# Nanobody substitutions against a PqqD family protein

The binder covers a surface made of β-strands and a neighboring helical patch on the HPr-rel-A system PqqD family protein from Geoalkalibacter. Hydrophobic side chains lie among charged ones here, and part of the strand backbone is open to hydrogen bonding. All structures and outcomes below are computational predictions, and none comes from a laboratory measurement.

Target sequence: MGKEAVRRWQTTDSLRLRWRCWDNEHIAFNCNSGDIHLLNPIAAEALKSLQRSAFSVDGLVQSISESLNIANDSDLYHNVHQFVLKLARLGLVHPVDDSC

Starting nanobody: DVQLVESGGGLVQPGGSLRLSCAASGRTISDYIMGWFRQAPGKAREFVVAITPRGLTFDAVSLEGRFTISRDNAKNTVYLQINSLRPEDTAVYYCASERVKRGGFYRLGLKAEYWGQGTLVTVSS

The two are predicted to dock like this:
């Protein structure tokens, strides 16, 4: 298995989020950009996890499955994978690069 | 297609209060995250406060709780109550919206889907 097959993702070091949660709605305010994000529980757990450490999509899905007590299945994987790609397009996460 | 029209701006003295309105048309705003932004002369547009479809609110910490958003879905309108006005609150205030459906991930920011034309608030003695 090559390292591209287990690519890991993490939030940028400068990302500062302020969180508010009520009744399964999650708001994350990006202190750097001024953007307000509305997230469901899966997305909020994913983003919080990526702030704590780097994860592959597989690892992130497993962590979310355990944290939220939901099935680790292909639907969860697809949902999480698409969310990570969306975060990357917004500049909120980046792949962990072996080269300096 | 959503159109947003702000109103209620004007000249006020420091320490005063204002209530701004944002009337929406074209679609109901019940499925939208709604927010207020402002732009002071010579400065970048900045976030003030937002409200989710279910009524969860978030405000910028620097505003010290002086700014309160509310929504009236029956009137298709969002309000901004501004208290304890200061000269640095002088700005054009803009209403913005982004459509959400329950679940997922959505963003309200400077590239928001819909914007009003703004209403000017001037705070001077």
């Amino acid at each position: 298995m090559g390292k591209e097959a287990v690519r890991r993702w993490q939030t940028t070091d400068s990302l500062r989020l302020r969180w508010r949660c009520w009744d399964n709605e999650h708001i994350a305010f990006n202190c750097n950009s001024g953007d307000i994000h509305l997230l469901n529980p899966i997305a909020a757990e994913a983003l919080k996890s990526l702030q704590r450490s780097a994860f592959s999509v597989d690892g992130l899905v497993q962590s979310i499955s355990e944290s939220l007590n939901i099935a680790n299945d292909s639907d969860l994987y697809h949902n999480v994978h698409q969310f990570v790609l969306k975060l990357a397009r917004l500049g909120l996460v980046h792949p962990v690069d072996d080269s300096c | 297609d959503v159109q947003l029209v702000e109103s209620g701006g004007g000249l006020v003295q420091p320490g005063g209060s204002l209530r701004l309105s944002c009337a929406a048309s074209g679609r109901t705003i019940s499925d939208y995250i709604m927010g207020w932004f402002r732009q002071a002369p010579g400065k970048a547009r900045e976030f003030v406060v937002a409200i989710t479809p279910r009524g969860l609110t978030f405000d910028a910490v620097s505003l010290e709780g002086r700014f309160t958003i509310s929504r009236d879905n029956a009137k298709n309108t969002v309000y901004l109550q501004i208290n304890s006005l200061r000269p640095e609150d002088t700005a054009v205030y803009y209403c913005a919206s982004e459509r959400v459906k329950r679940g997922g991930f959505y963003r309200l920011g400077l590239k928001a889907e819909y914007w009003g034309q703004g209403t000017l608030v001037t705070v001077s003695s």

Residues are numbered sequentially along each chain, not by an antibody scheme. Initially, the binder's CDR2 loop and nearby framework cover the strand face around target I27 and F29, while CDR3 follows target I36 through N40 and reaches the helix bearing F83. Each design is made from, and compared with, the best so far, called the parent.

## 1. G109A

What does G109A do by adding a methyl group in CDR3?

Result: Predicted binding is weaker, and the parent stays. Binder G109 only grazes target D35, and alanine also brushes I36. The pose shifts: binder I33 gains contact with target L38, but binder F58 leaves target I36, and the hydrogen bonds from binder T57 to target R20 and binder G104 to target N40 disappear. The loop may need glycine's small size or flexibility here.

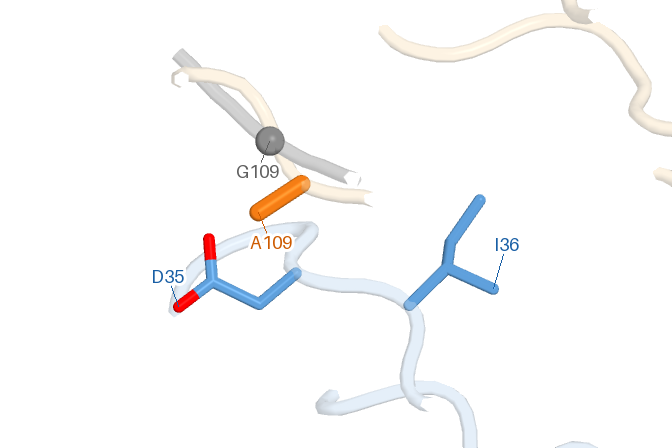
Binder G109A near target D35 and I36, with the old side chain gray, the new one orange and target residues blue. These views use one predicted model apiece and draw its polar contacts as dashes; the text goes by what most predictions agree on, which may be fewer bonds.

## 2. R54S

How does R54S, trading a long charged CDR2 side chain for a short polar one, fare?

Result: Predicted affinity is about the same, so the parent remains. Arginine forms a salt bridge with target D23, hydrogen bonds to its backbone and rests against E25. Serine instead hydrogen bonds to target E25, which may compensate.

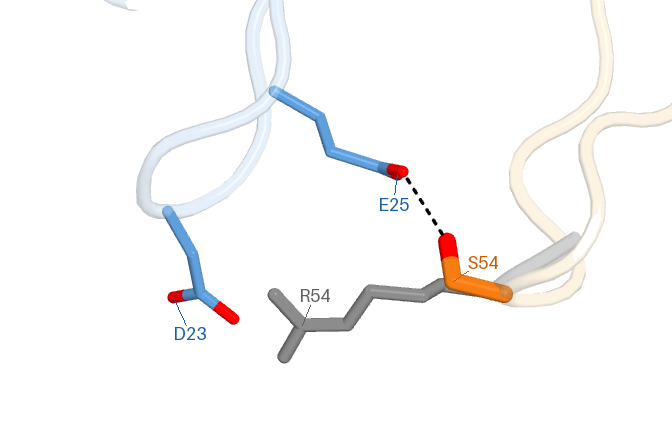
Binder R54S beside target D23 and E25.

## 3. F105S + L108N

What follows when F105S + L108N makes two CDR3 positions polar?

Result: The design comes out far behind in the prediction. In the parent, binder F105 nestles among target H37, L39, F83, K86, L87 and L90, while binder L108 pairs its backbone with target I36. The variant cannot be placed reliably. Losing the ring from a largely hydrophobic patch is a plausible cause, but the substitutions cannot be separated.

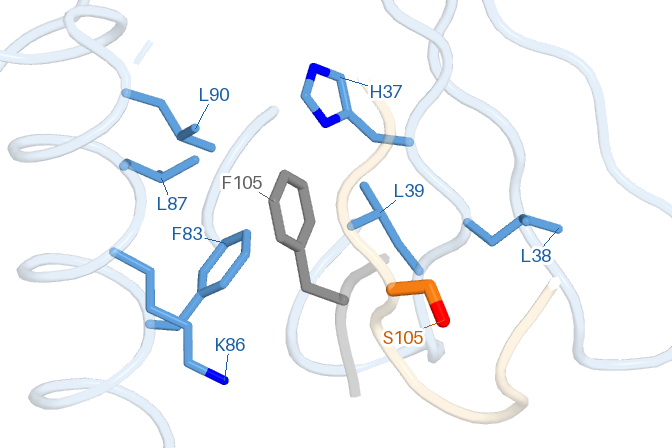
Binder F105S with target residues including L39, F83 and L90.

## 4. L56T + G109F

Does L56T + G109F, shortening a CDR2 side chain and adding a ring in CDR3, change the prediction?

Result: The pair underperforms in silico. The parent's L56 lies against target R20, W22, E25 and I27, and its G109 skims target D35. No dependable pose emerges for the variant. Threonine may cover less surface, and phenylalanine may disturb the loop, as alanine appears to in design 1.

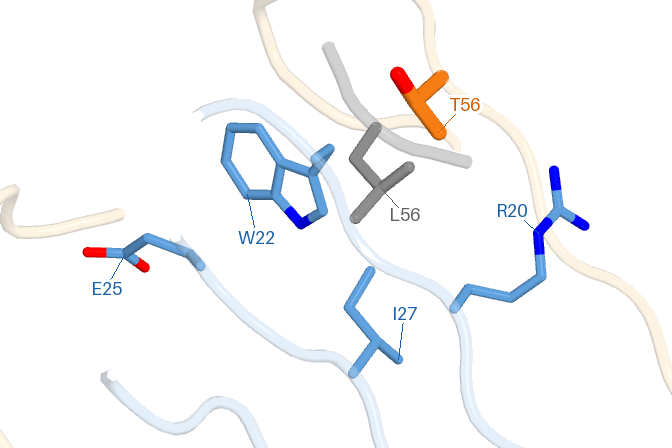
Binder L56T with target R20, W22, E25 and I27.

## 5. F58E + G103Y

What is the effect of F58E + G103Y, in CDR2 and CDR3 respectively?

Result: The predicted effect is strongly negative. Binder F58 normally covers target R18, I27, F29 and I36, whereas binder G103 has no lasting contact. The new pose is uncertain. A carboxylate would be costly to bury on this mostly nonpolar face, although the tyrosine could also contribute.

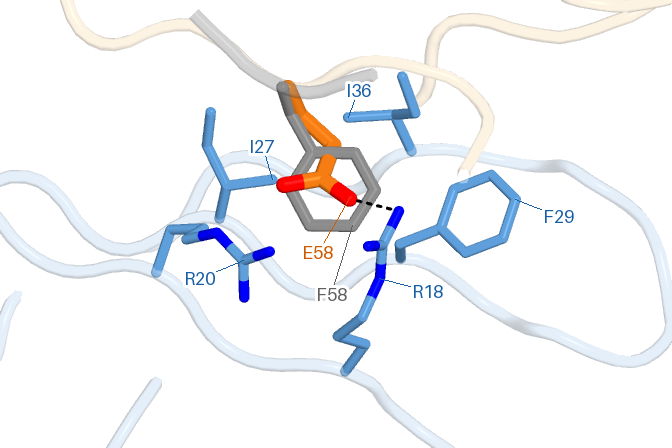
Binder F58E with target residues including I27, F29 and I36.

## 6. L56E

How does the CDR2 substitution L56E compare with the parent?

Result: Predicted affinity is much lower. Leucine fits against target R20, W22, E25 and I27, but with glutamate the binder has no trustworthy placement. Although target R20 offers a positive charge, lost hydrophobic contact and repulsion from target E25 may outweigh it.

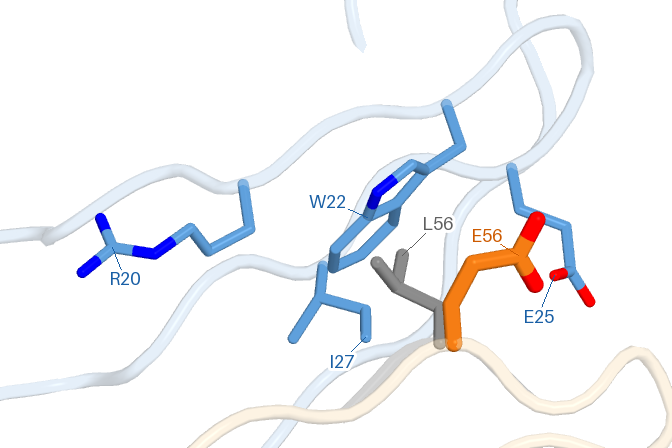
Binder L56E with target R20, W22, E25 and I27.

## 7. G104Y

What happens when G104Y adds an aromatic side chain to CDR3?

Result: The design is roughly level in the prediction and is not carried forward. Tyrosine preserves glycine's backbone hydrogen bond with target N40 and adds packing against N40 and F83. There seems to be room for a ring, but the extra contact brings no evident benefit.

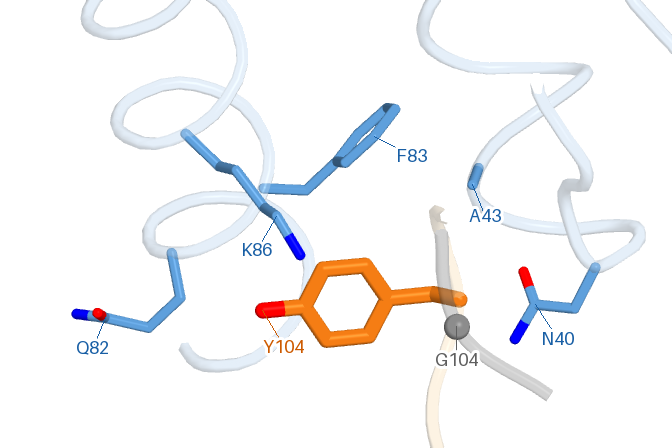
Binder G104Y with target residues including N40 and F83.

## 8. R54Q + F105Y

How does R54Q + F105Y, removing a CDR2 charge and adding a CDR3 hydroxyl, perform?

Result: Predicted binding is weaker. The parent's R54 forms a salt bridge with target D23, and its F105 sits by target L39 and F83. The variant's contacts are unresolved. Since serine is tolerated at binder position 54, suspicion falls on the hydroxyl entering a hydrophobic site, but neither substitution is tested alone.

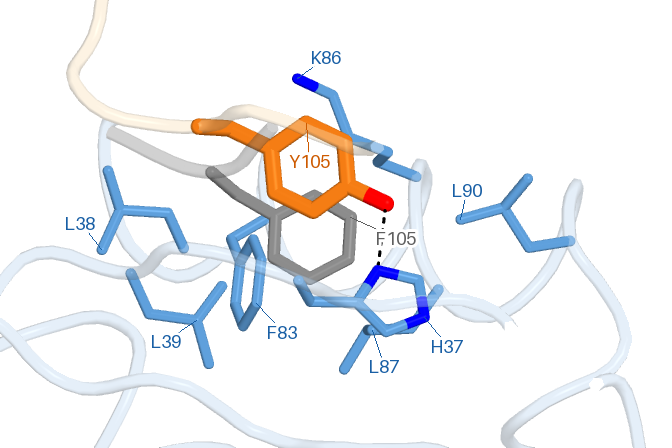
Binder F105Y with target residues including L39, F83 and L87.

## 9. G103S

Does G103S, a small polar addition to CDR3, make a difference?

Result: Predicted binding is essentially unchanged, and the parent stays. Glycine has no consistent partner, and serine only brushes target K86, suggesting a peripheral position.

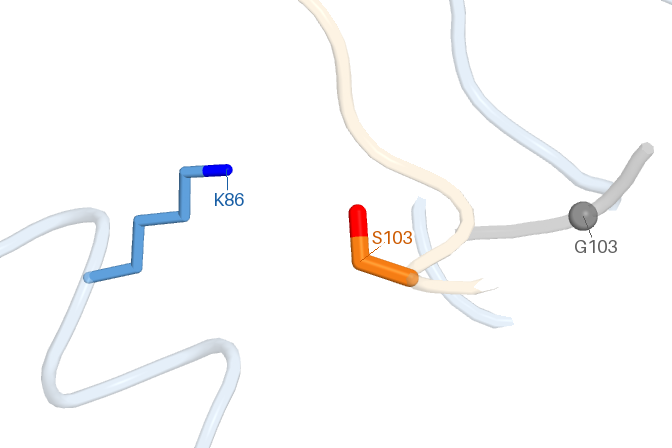
Binder G103S near target K86, with the old binder laid onto the new pose.

## 10. L56Q + F105G

What comes of L56Q + F105G, which puts an amide in CDR2 and removes a ring from CDR3?

Result: This design comes out behind in the prediction. Binder Q56 touches and hydrogen bonds to target W22 but lacks leucine's contacts with R20, E25 and I27. Binder G105 makes a backbone hydrogen bond with target L38 in place of the ring's packing around F83. Elsewhere, the salt bridge to target D23, a hydrogen bond to target R20 and binder F58's contact with target I36 are lost. Reduced packing at either substituted position could be responsible.

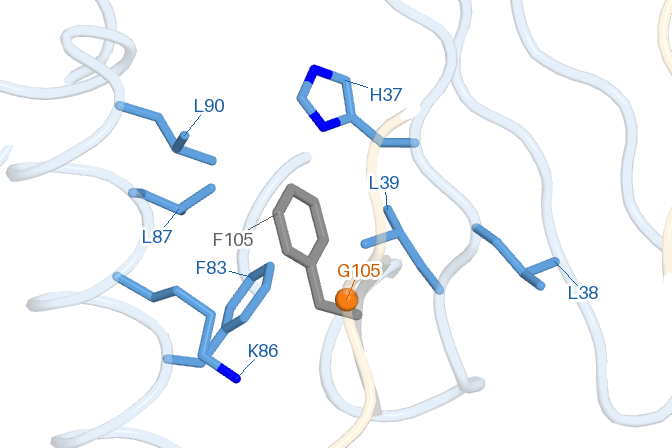
Binder F105G with target residues including L38, L39 and F83.

## 11. R107K

Does exchanging one positive CDR3 side chain for another, R107K, matter?

Result: The predicted effect is about neutral, so arginine stays. Both side chains lie against target D35 and H37, suggesting that either long, basic residue serves.

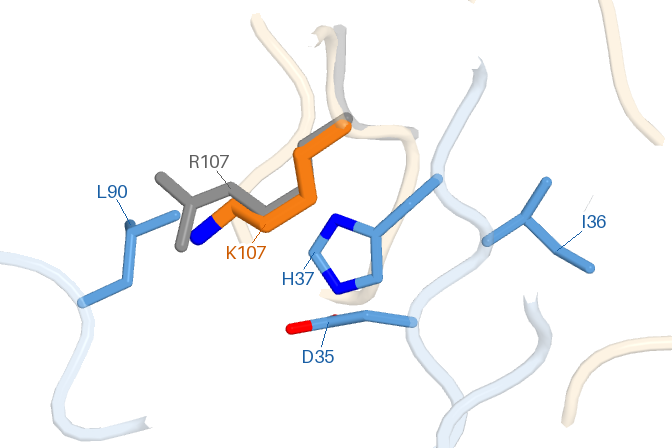
Binder R107K with target D35, I36, H37 and L90.

## 12. I33L

What does I33L do by moving a side-chain branch in CDR1?

Result: The design outperforms its parent in silico and replaces it. Isoleucine grazes target I36, while leucine lightly touches both I36 and L38. Binder T52 gains packing against target E25, and binder Y106 gains a backbone hydrogen bond to target H37. With so little direct contact, the benefit may come from how neighboring loops settle.

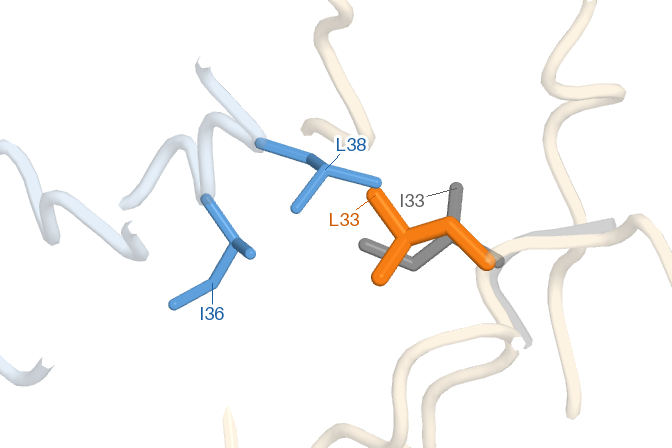
Binder I33L beside target I36 and L38.

## 13. F105L + A112S

How does the CDR3 pair F105L + A112S fare?

Result: Predicted affinity is higher, and both substitutions are carried forward. Leucine retains phenylalanine's packing with target L39, F83, K86 and L87, but gives up H37, L90 and a backbone hydrogen bond to K86. Binder Y106 also loses its bond to target H37. Neither alanine nor serine at binder position 112 makes steady contact. These contacts do not explain the gain, and neither substitution can take sole credit.

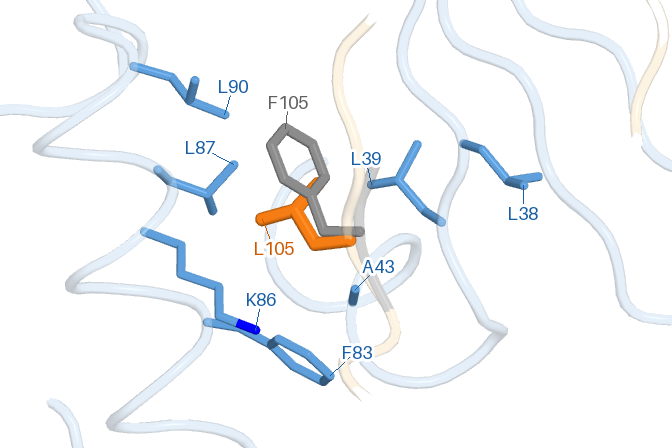
Binder F105L with target residues including L39, F83, K86 and L87.

## 14. F58Q + R107D

What happens with F58Q + R107D, a polar replacement in CDR2 and a charge reversal in CDR3?

Result: Predicted binding is far weaker. Glutamine keeps contact with target R20 and I27 but loses the ring's reach to R18, F29 and I36. Aspartate hydrogen bonds to target H37 and still touches L90, but arginine's salt bridge with target D35 is gone. Both poorer hydrophobic coverage and repulsion between acids could contribute.

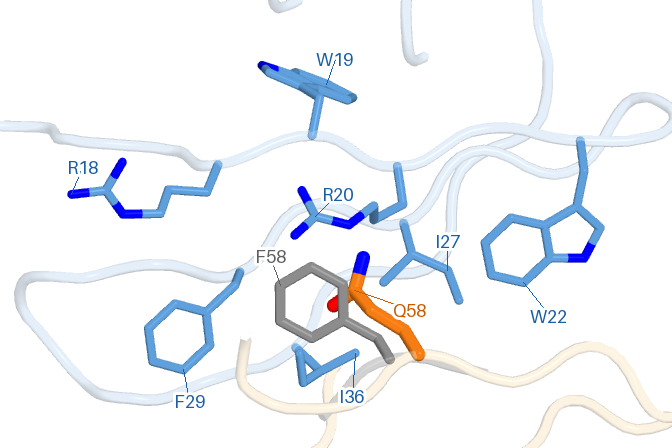
Binder F58Q with target residues including R20, I27, F29 and I36.

## 15. L108D

How does the prediction respond to L108D in CDR3?

Result: The design underperforms by a wide margin in silico. Binder L108 holds target I36 through a backbone hydrogen bond, and the aspartate variant has no reliable pose. Aspartate could in principle make the same bond, so its charge near target D35, or its influence on loop shape, may be the problem.

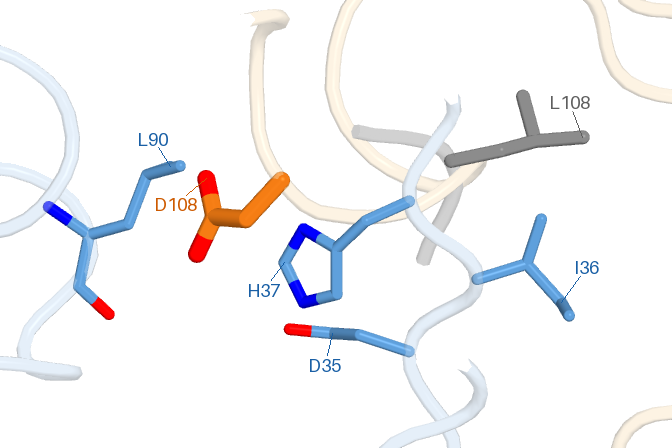
Binder L108D near target D35, I36, H37 and L90, with the variant laid onto the earlier design's pose.

## 16. L108G

How does the prediction respond to L108G at the same position?

Result: Predicted binding is stronger, and this design becomes the parent. The backbone partner of binder residue 108 changes from target I36 to L38. Binder L105 leaves target L39, packs against N40 and takes over the backbone pairing with it from binder G104, which still hydrogen bonds to that residue. Binder R54 loses a backbone hydrogen bond to target E25.

Binder Y106 now occupies the patch around target H37, L39 and F83, and binder L110 pairs with target I36. Glycine's flexibility may let CDR3 slide into a new alignment along the strand, without the charge that aspartate brings.

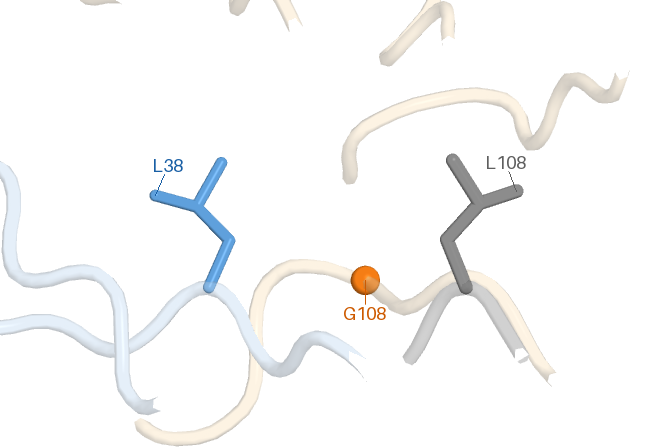
Binder L108G beside target L38, with the old binder laid onto the new pose.

## 17. T52Y

What does T52Y do by placing a larger hydroxyl-bearing residue in CDR2?

Result: Predicted affinity is much lower. Threonine hydrogen bonds to target E25 and fits against E25, I27 and L38. Tyrosine keeps target I27 and L38 and reaches W22, but loses E25. Binder L56 also parts from target E25 and I27, and binder T57 loses its backbone hydrogen bond to target R20. The ring probably crowds its neighbors out of position.

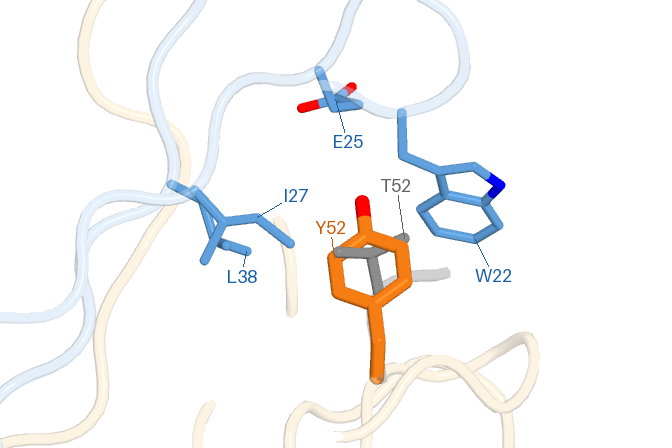
Binder T52Y with target W22, E25, I27 and L38.

## 18. F58Y

Does adding a hydroxyl to a CDR2 ring through F58Y matter?

Result: The design performs about as well as the parent in silico and is not adopted. Both rings cover target R18, R20, I27, F29 and I36, suggesting that the aromatic surface is what counts.

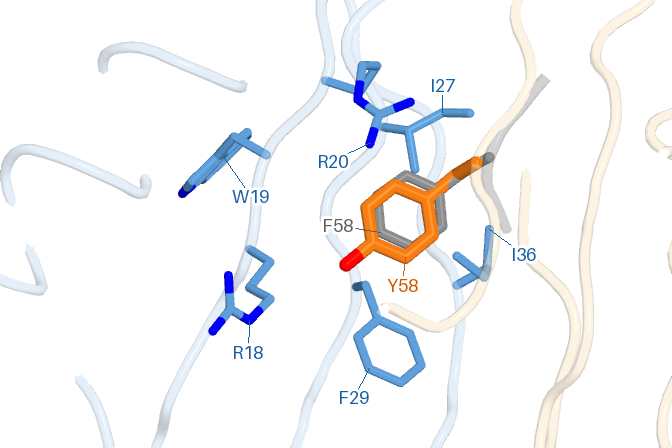
Binder F58Y with target residues including R18, I27, F29 and I36.

## 19. L105G

What is the effect of removing a CDR3 side chain with L105G?

Result: The predicted effect is negative, and the parent stays. Glycine preserves the backbone hydrogen bond with target N40 but loses leucine's packing against N40, I42, A43, N79, V80 and F83. This lone substitution suggests that the side chain contributes beyond the backbone pairing.

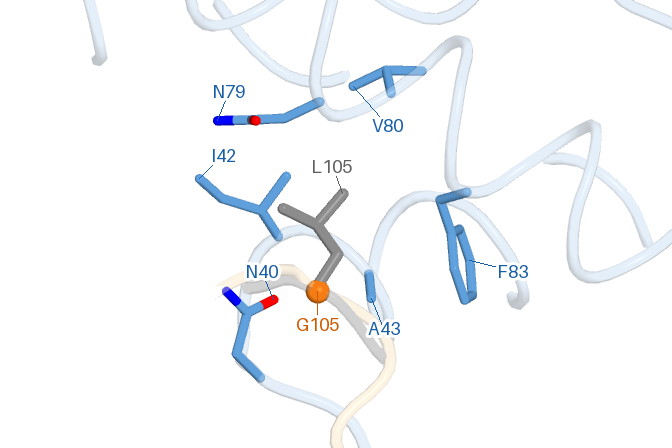
Binder L105G with target N40, I42, A43, N79, V80 and F83.

## The final design

The best overall is design 16, which carries I33L + F105L + L108G + A112S. It comes out far ahead of the starting nanobody in the prediction, and its interface is modelled with confidence.

Final sequence: DVQLVESGGGLVQPGGSLRLSCAASGRTISDYLMGWFRQAPGKAREFVVAITPRGLTFDAVSLEGRFTISRDNAKNTVYLQINSLRPEDTAVYYCASERVKRGGLYRGGLKSEYWGQGTLVTVSS

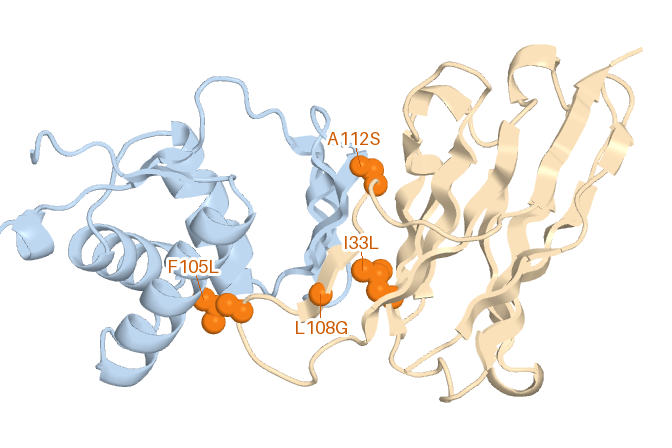
The whole final complex, with the target pale blue, the binder pale orange and side chains that differ from the start as orange spheres.

## What this target wants from a binder

On the strand face, the predictions favor an aromatic residue, phenylalanine or tyrosine, at binder position 58 over target I27, F29 and I36. They also favor leucine at binder position 56 against target W22, and compact threonine at binder position 52 bonding to target E25. Binder F47, T57 and V61 complete this surface, though they are never varied. Leucine is preferred to isoleucine at binder position 33, and position 54 accepts serine as well as arginine.

For CDR3, the predictions favor backbone pairing with target I36, L38 and N40, with glycine at binder positions 108 and 109. Hydrophobic L105 and aromatic Y106 of the binder cover the helical patch around target F83. Binder S112 hydrogen bonds to target S33 and D35 in the final pose, although its own contribution is not isolated. Before the loop realigns, binder positions 103, 104 and 107 tolerate serine, tyrosine and lysine, respectively.

The binder changes to avoid, according to the predictions, are an acid at 56 or 108, a bulky ring at 52, a side chain at 109 and loss of the hydrophobic side chain at 105. Glutamate or glutamine at 58 and aspartate at 107 also look unfavorable, though that evidence comes only from paired substitutions.